# Shaping a nanobody against a carrier domain

The target is a carrier domain-containing protein from Actinomycetes, possibly just one domain of it: MTAGSGLPEQSEIELWLLGRLAFYLQCSEDDIDPGAPLAEMGMDSVYAVTLAGDIEDAYSLEVDPTLAWDYPTARAIAGFLHGNLTAAAVEDVR

The starting nanobody (VHH): DVQLVESGGGLVHPGGSLRLSCAASGRTKGILSMGWFRQAPGKDREFVAAILWINDITYYADSVQGRFTISRDNDKNSVYLQMNSLKPEDTAVYYCAAIKLSLSEGYGTSERYWGRGTQVTVSS

The two are predicted to dock like this:
Amino acid sequence: MTAGSGLPEQSEIELWLLGRLAFYLQCSEDDIDPGAPLAEMGMDSVYAVTLAGDIEDAYSLEVDPTLAWDYPTARAIAGFLHGNLTAAAVEDVR
Amino acid sequence: DVQLVESGGGLVHPGGSLRLSCAASGRTKGILSMGWFRQAPGKDREFVAAILWINDITYYADSVQGRFTISRDNDKNSVYLQMNSLKPEDTAVYYCAAIKLSLSEGYGTSERYWGRGTQVTVSS
């Protein structure tokens, strides 16, 4: 069982995102619905830039600060990150 | 954008060892992985080994599994390939490679960078 082994699962990325969002918004992770639009929770351009930077540091990649507008929920961002990390790992061995 | 410089190649007898190094410089932010490919005369370039910065996940070609070990330093700027139990079939130019992953405008883009290569010759 080796393909994709050791890469973070989508659920792990989602939980990590909820933690970062809770920190930015000064609330509990339990208060954040992963499917709720981030803009409705008070997410602004400063937090979008901060989130992009935190993702870059945690996952060793470059992220455009506009990510949250293209993927406006924690769940959508997690799916996008997971999909791209998985695809890049496959490209690495070709 | 990213420059990769290999070193450590040379001539060695069968059964010997070599350690290759690759240093990355330039715009290195976003490098997700680094690794090694090789190309013998008259053959296609083939994958040897790679390491991802996420959890130090490593991959090896079957032909080198158990003989070669890839590693990196803590600052993500250098990778190393320890090559043990070398065989004449390992003779090739070894190229360092790096992948940058960028997430922009709703999609991901990966870019691969190559070094100039270092010659490894295994001969009696």

The site combines the target's N-terminal loop, an acidic stretch from E56 to D64, and the helical C-terminal region from F80 onward. The binder's CDR3 pairs backbone to backbone with target E62 and D64, while CDR1 and CDR2 lie alongside. Numbering is sequential along each chain and follows no antibody scheme. All structures and outcomes here are computed, and only experiments could confirm them.

Each candidate is compared with the baseline, the best design so far. Mutations always refer to the binder.

## CDR3 and CDR1 along the acidic stretch

We begin with S102Y/E105G in CDR3. S102 hydrogen-bonds to target E62, and E105 only grazes target D70. The change is predicted to help, and the pair enters the baseline. Y102 rests against target E62 and hydrogen-bonds to D64, and the backbone of binder I31 gains a bond to target S60, although binder K100 loses its salt bridge to target E62. A broader side chain may help, as may removing negative charge near an acidic surface, but neither mutation is tested alone.

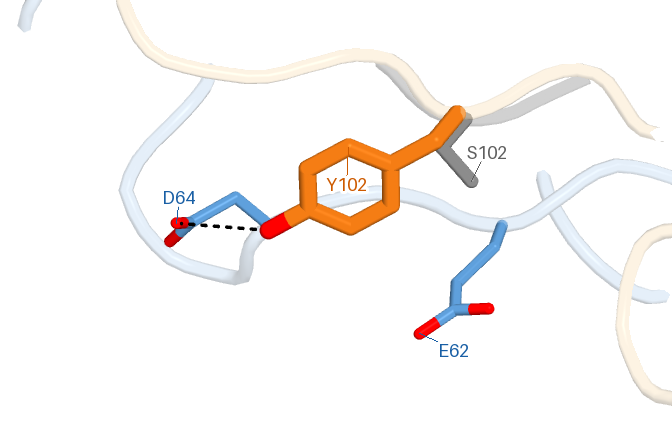
S102Y beside target E62 and D64, with the old side chain gray, the new one orange and target residues blue. Dashes in these pictures mark polar contacts in a single prediction; the text counts only contacts that most of the models share.

G30R replaces a CDR1 glycine that brushes target S60, L61 and E62. The computed binding outlook is positive, and R30 is kept. The arginine lies along those residues and target E56, forming salt bridges with E56 and D57, while binder K29 gives up its own bridge to E56. Length and positive charge probably both suit this acidic patch.

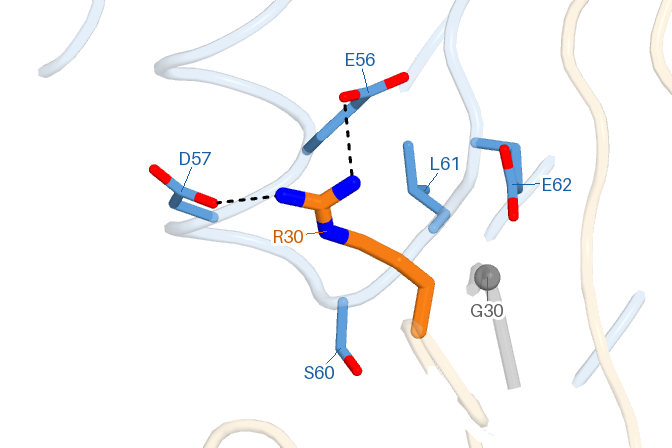
G30R with target E56, D57, S60, L61 and E62.

S104D alters the CDR3 serine that hydrogen-bonds to target D64. This is predicted to be a far worse binder, and the baseline stands. No reliable complex emerges, but the likely problem is that a hydrogen-bond donor becomes a carboxylate facing another carboxylate.

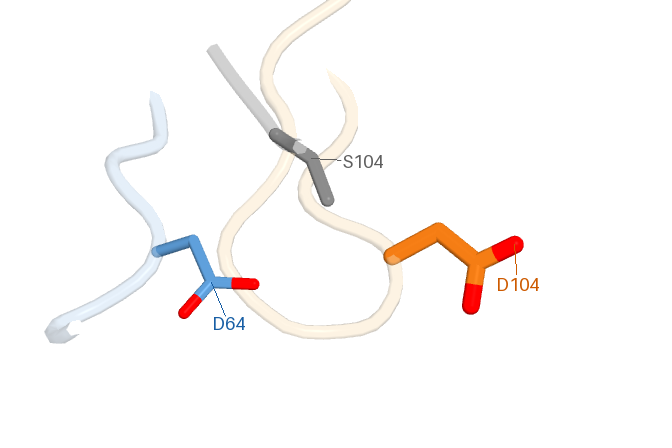
S104D laid onto the baseline's pose, beside target D64.

R30N shortens the CDR1 side chain that bridges to target E56 and D57. The nanobody is now expected to bind far less readily, so R30 stays. The candidate cannot be placed with confidence. Lost charge and reach may contribute, though they do not explain the size of the drop, since glycine here allowed a modelled complex.

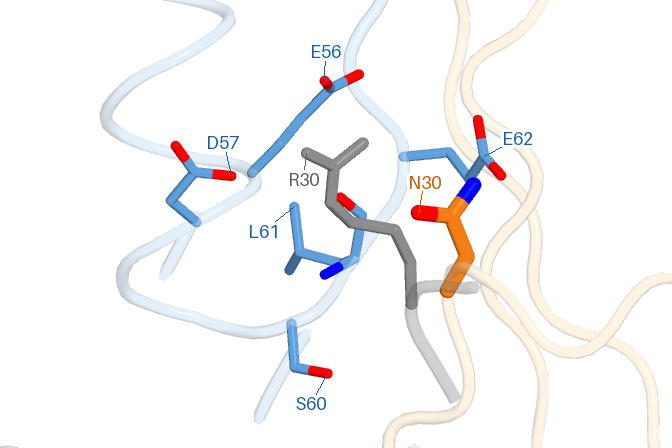
R30N on the baseline's pose, with target E56, D57, S60, L61 and E62.

## CDR2, the CDR3 core and their neighbours

In I57L/I99W/R112N, CDR2's I57 touches target G6, while in CDR3, I99 meets target D92 and R112 bonds to the backbone of target E91. The combination is predicted to hurt badly and is dropped. Without a dependable structure, crowding by tryptophan and loss of the arginine's bond remain guesses, and no single mutation can be blamed.

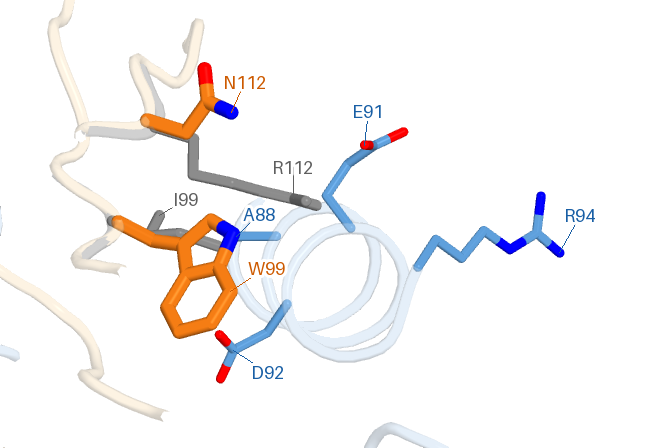
I99W and R112N on the baseline's pose, with target A88, E91, D92 and R94.

L52I/L103M exchanges hydrophobic residues in both loops. L52 contacts target L7. L103 sits against target L61, V63, F80 and N84, its backbone paired with E62 and D64. The predicted outlook is strongly negative, and neither is kept. The binding geometry is unresolved, but since both residues remain nonpolar, shape is the likelier issue.

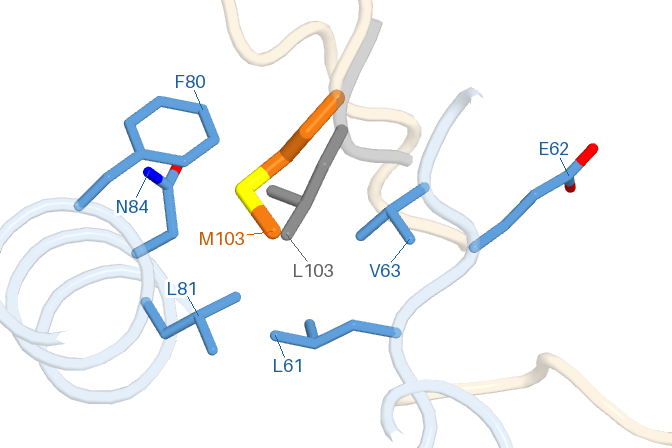
L103M among target L61, E62, V63, F80, L81 and N84.

L52S changes only the CDR2 leucine against target L7. The prediction is a much poorer binder with no settled placement, so L52 remains. A small polar serine presumably cannot replace the leucine-to-leucine contact.

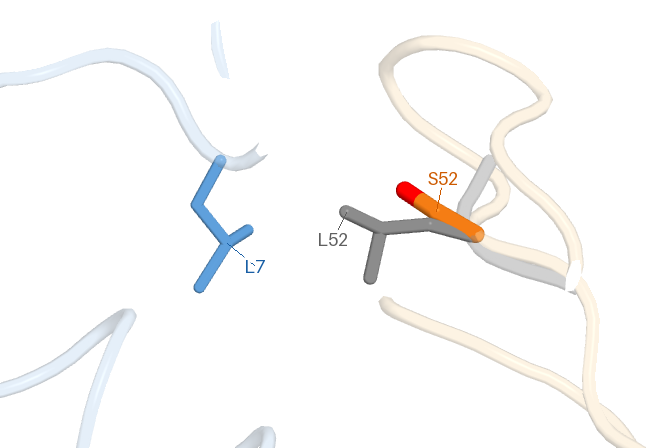
L52S overlaid on the baseline's pose, near target L7.

R30Y/L103Q alters both the arginine at target E56 and D57 and the leucine at target L61, V63 and F80. So modified, the nanobody is expected to bind much less readily and is set aside. No trustworthy complex is available. Losing salt bridges and putting an amide on a hydrophobic patch could each be costly.

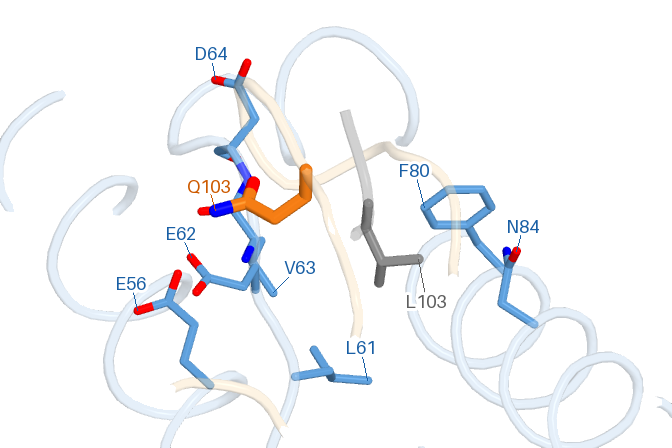
L103Q on the baseline's pose, with target E56, L61 to D64, F80 and N84.

R30S/I31V changes that same arginine and its CDR1 neighbour, whose backbone bonds to target S60. The change is predicted to hurt, and the baseline holds. S30 still touches target L61 and E62 but makes no salt bridges, and V31 only skims target S60, which now bonds to binder K76. This fits a preference for arginine at position 30, though I31V may share the blame.

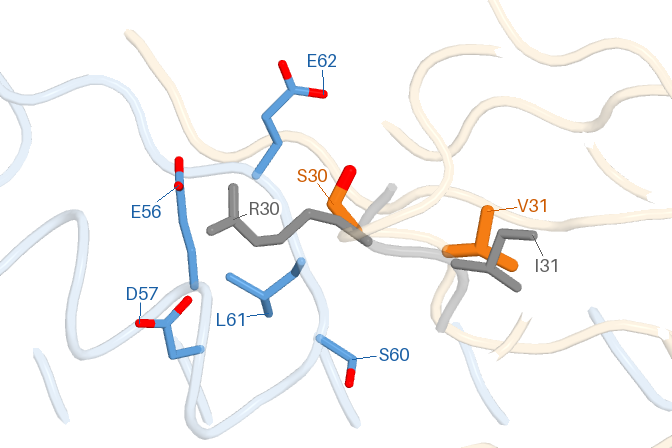
R30S/I31V with target E56, D57, S60, L61 and E62.

L103M now comes alone, at the CDR3 leucine lodged against target L61, V63, F80 and N84. Its computed outlook is strongly negative, and L103 stays. No convincing arrangement is found, which suggests that flexible, unbranched methionine fills this patch poorly. L103M could therefore account for the earlier L52I/L103M result, leaving the effect of L52I unknown.

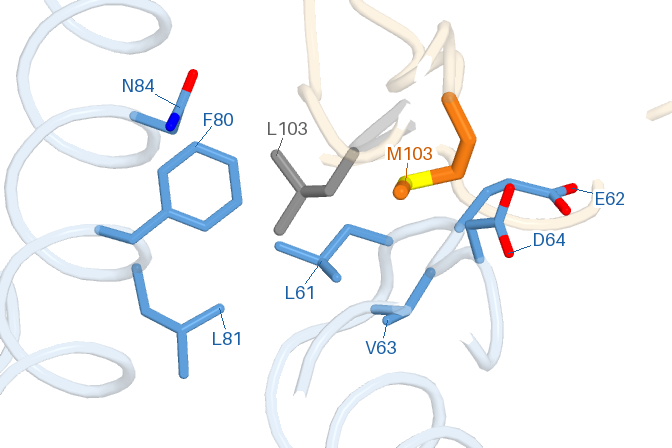
L103M on the baseline's pose, with target L61 to D64, F80, L81 and N84.

Y102H swaps the CDR3 ring lying against target E62. This is modelled as a far worse binder, without a reliable pose, and is discarded. The smaller ring may cover E62 less well, but serine also allowed a complex here, so the contacts do not fully explain the loss.

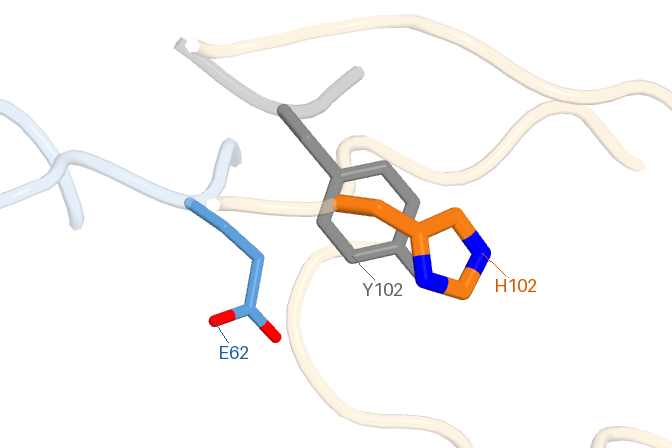
Y102H laid onto the baseline's pose, beside target E62.

## Around the target's C-terminal helix

L32Y replaces a CDR1 leucine in light contact with target Y59, S60, L85 and A88. The nanobody is now predicted to bind more readily, and Y32 joins the baseline. The tyrosine presses against target L85 and A88 and hydrogen-bonds to the backbone of L85 and A89. It seems to fill underused space while adding a polar anchor. Nearby contacts shift too, with binder A50 reaching target D92 and binder W53 replacing I54 against target S60.

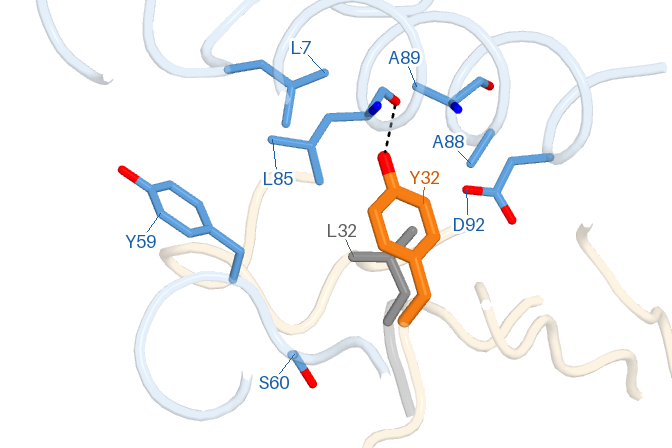
L32Y with target L7, Y59, S60, L85, A88, A89 and D92.

S110T adds a methyl group to a CDR3 serine that scarcely reaches target E91. The change is predicted to do essentially nothing and is not retained. T110 meets target A88 and the backbone of binder G108 bonds to target N84, but binder A50 leaves target D92. These small changes may cancel.

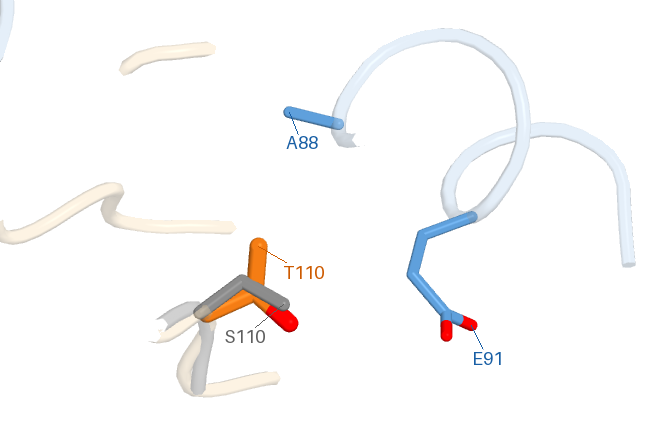
S110T beside target A88 and E91.

L52F/L103Y/R112Q changes the leucine on target L7, the leucine on the patch around target F80, and R112, which salt-bridges to target E91 and bonds to the backbone of E91 and R94. The modelled outlook is strongly negative, and the baseline is unchanged. No credible complex results. Tyrosine may be too bulky at position 103, but the other mutations could also contribute.

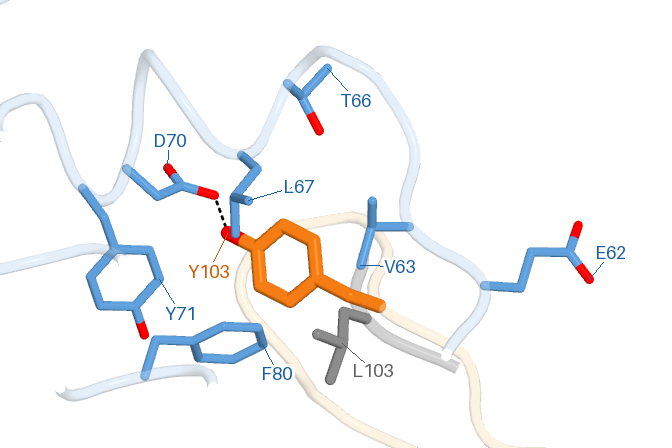
L103Y with target E62, V63, T66, L67, D70, Y71 and F80.

In N55G/Y107V/S110T, CDR2's N55 has no lasting target contact, while CDR3's Y107 and S110 lightly touch target F80 and E91, respectively. The prediction is a better binder, and all three are carried forward. G55 remains free, V107 still only brushes target F80, and T110 rests on target A88. Since S110T alone looks neutral, the gain probably involves the other mutations or the combination, and the contacts do not explain it.

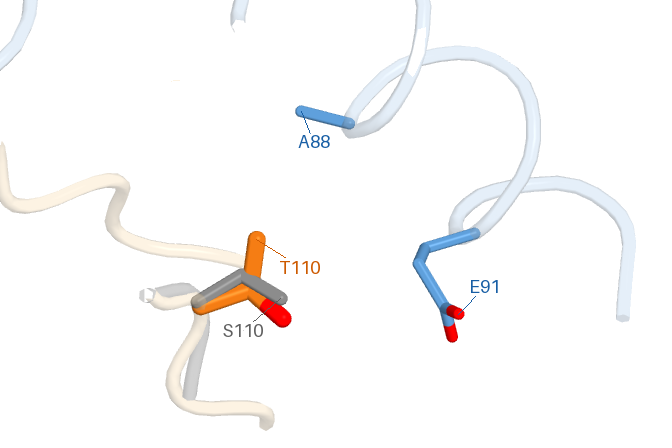
S110T, from N55G/Y107V/S110T, with target A88 and E91.

R30Q/L52Y/R112Y replaces the arginines that bridge to target E56, D57 and E91, along with the leucine on target L7. The nanobody is now expected to bind less readily, so the baseline stays. Q30 keeps much of the packing but no salt bridges. Y52 retains target L7 and hydrogen-bonds to E91 and the V90 backbone, while Y112 lies on target V93. Binder S33 loses its bond to target D92. The new contacts apparently fail to repay the lost charge pairs and hydrogen bonds.

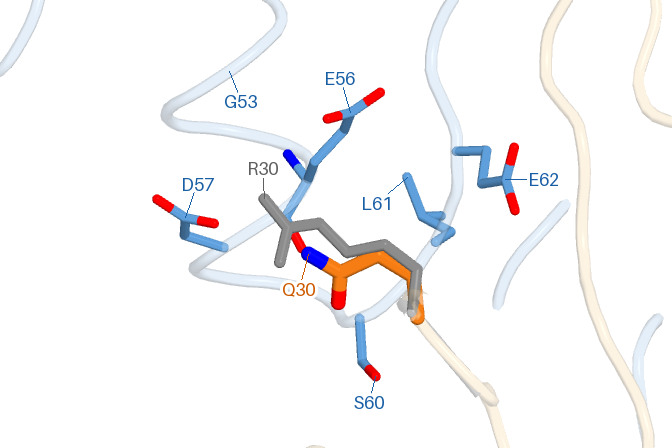
R30Q with target G53, E56, D57, S60, L61 and E62.

## The interface as a whole

The best design carries G30R/L32Y/N55G/S102Y/E105G/Y107V/S110T and is predicted to bind far better than the starting nanobody.

Its sequence: DVQLVESGGGLVHPGGSLRLSCAASGRTKRIYSMGWFRQAPGKDREFVAAILWIGDITYYADSVQGRFTISRDNDKNSVYLQMNSLKPEDTAVYYCAAIKLYLSGGVGTTERYWGRGTQVTVSS

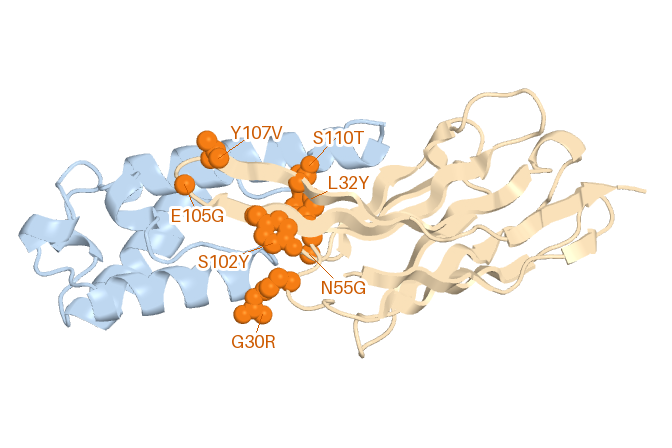
The final complex, target pale blue and binder pale orange, with side chains that differ from the start as orange spheres.

The predictions favor a CDR3 whose backbone pairs with target E62 and D64, with binder L101 and L103 covering the hydrophobic surface around target L61. Position 103 prefers leucine even over methionine, flanked by tyrosine at 102 and a small hydrogen-bond donor, serine, at 104. In CDR1, they favor a long, positive arginine at 30 for target E56 and D57, and a tyrosine at 32 that both packs and hydrogen-bonds against the C-terminal helix.

Leucine at binder position 52 suits target L7, and arginine at 112 appears to suit target E91, although it is never changed alone. The predictions argue against an acid facing target D64, a neutral replacement for binder R30, a small polar residue at 52, histidine at 102, and reshaping the leucine at 103.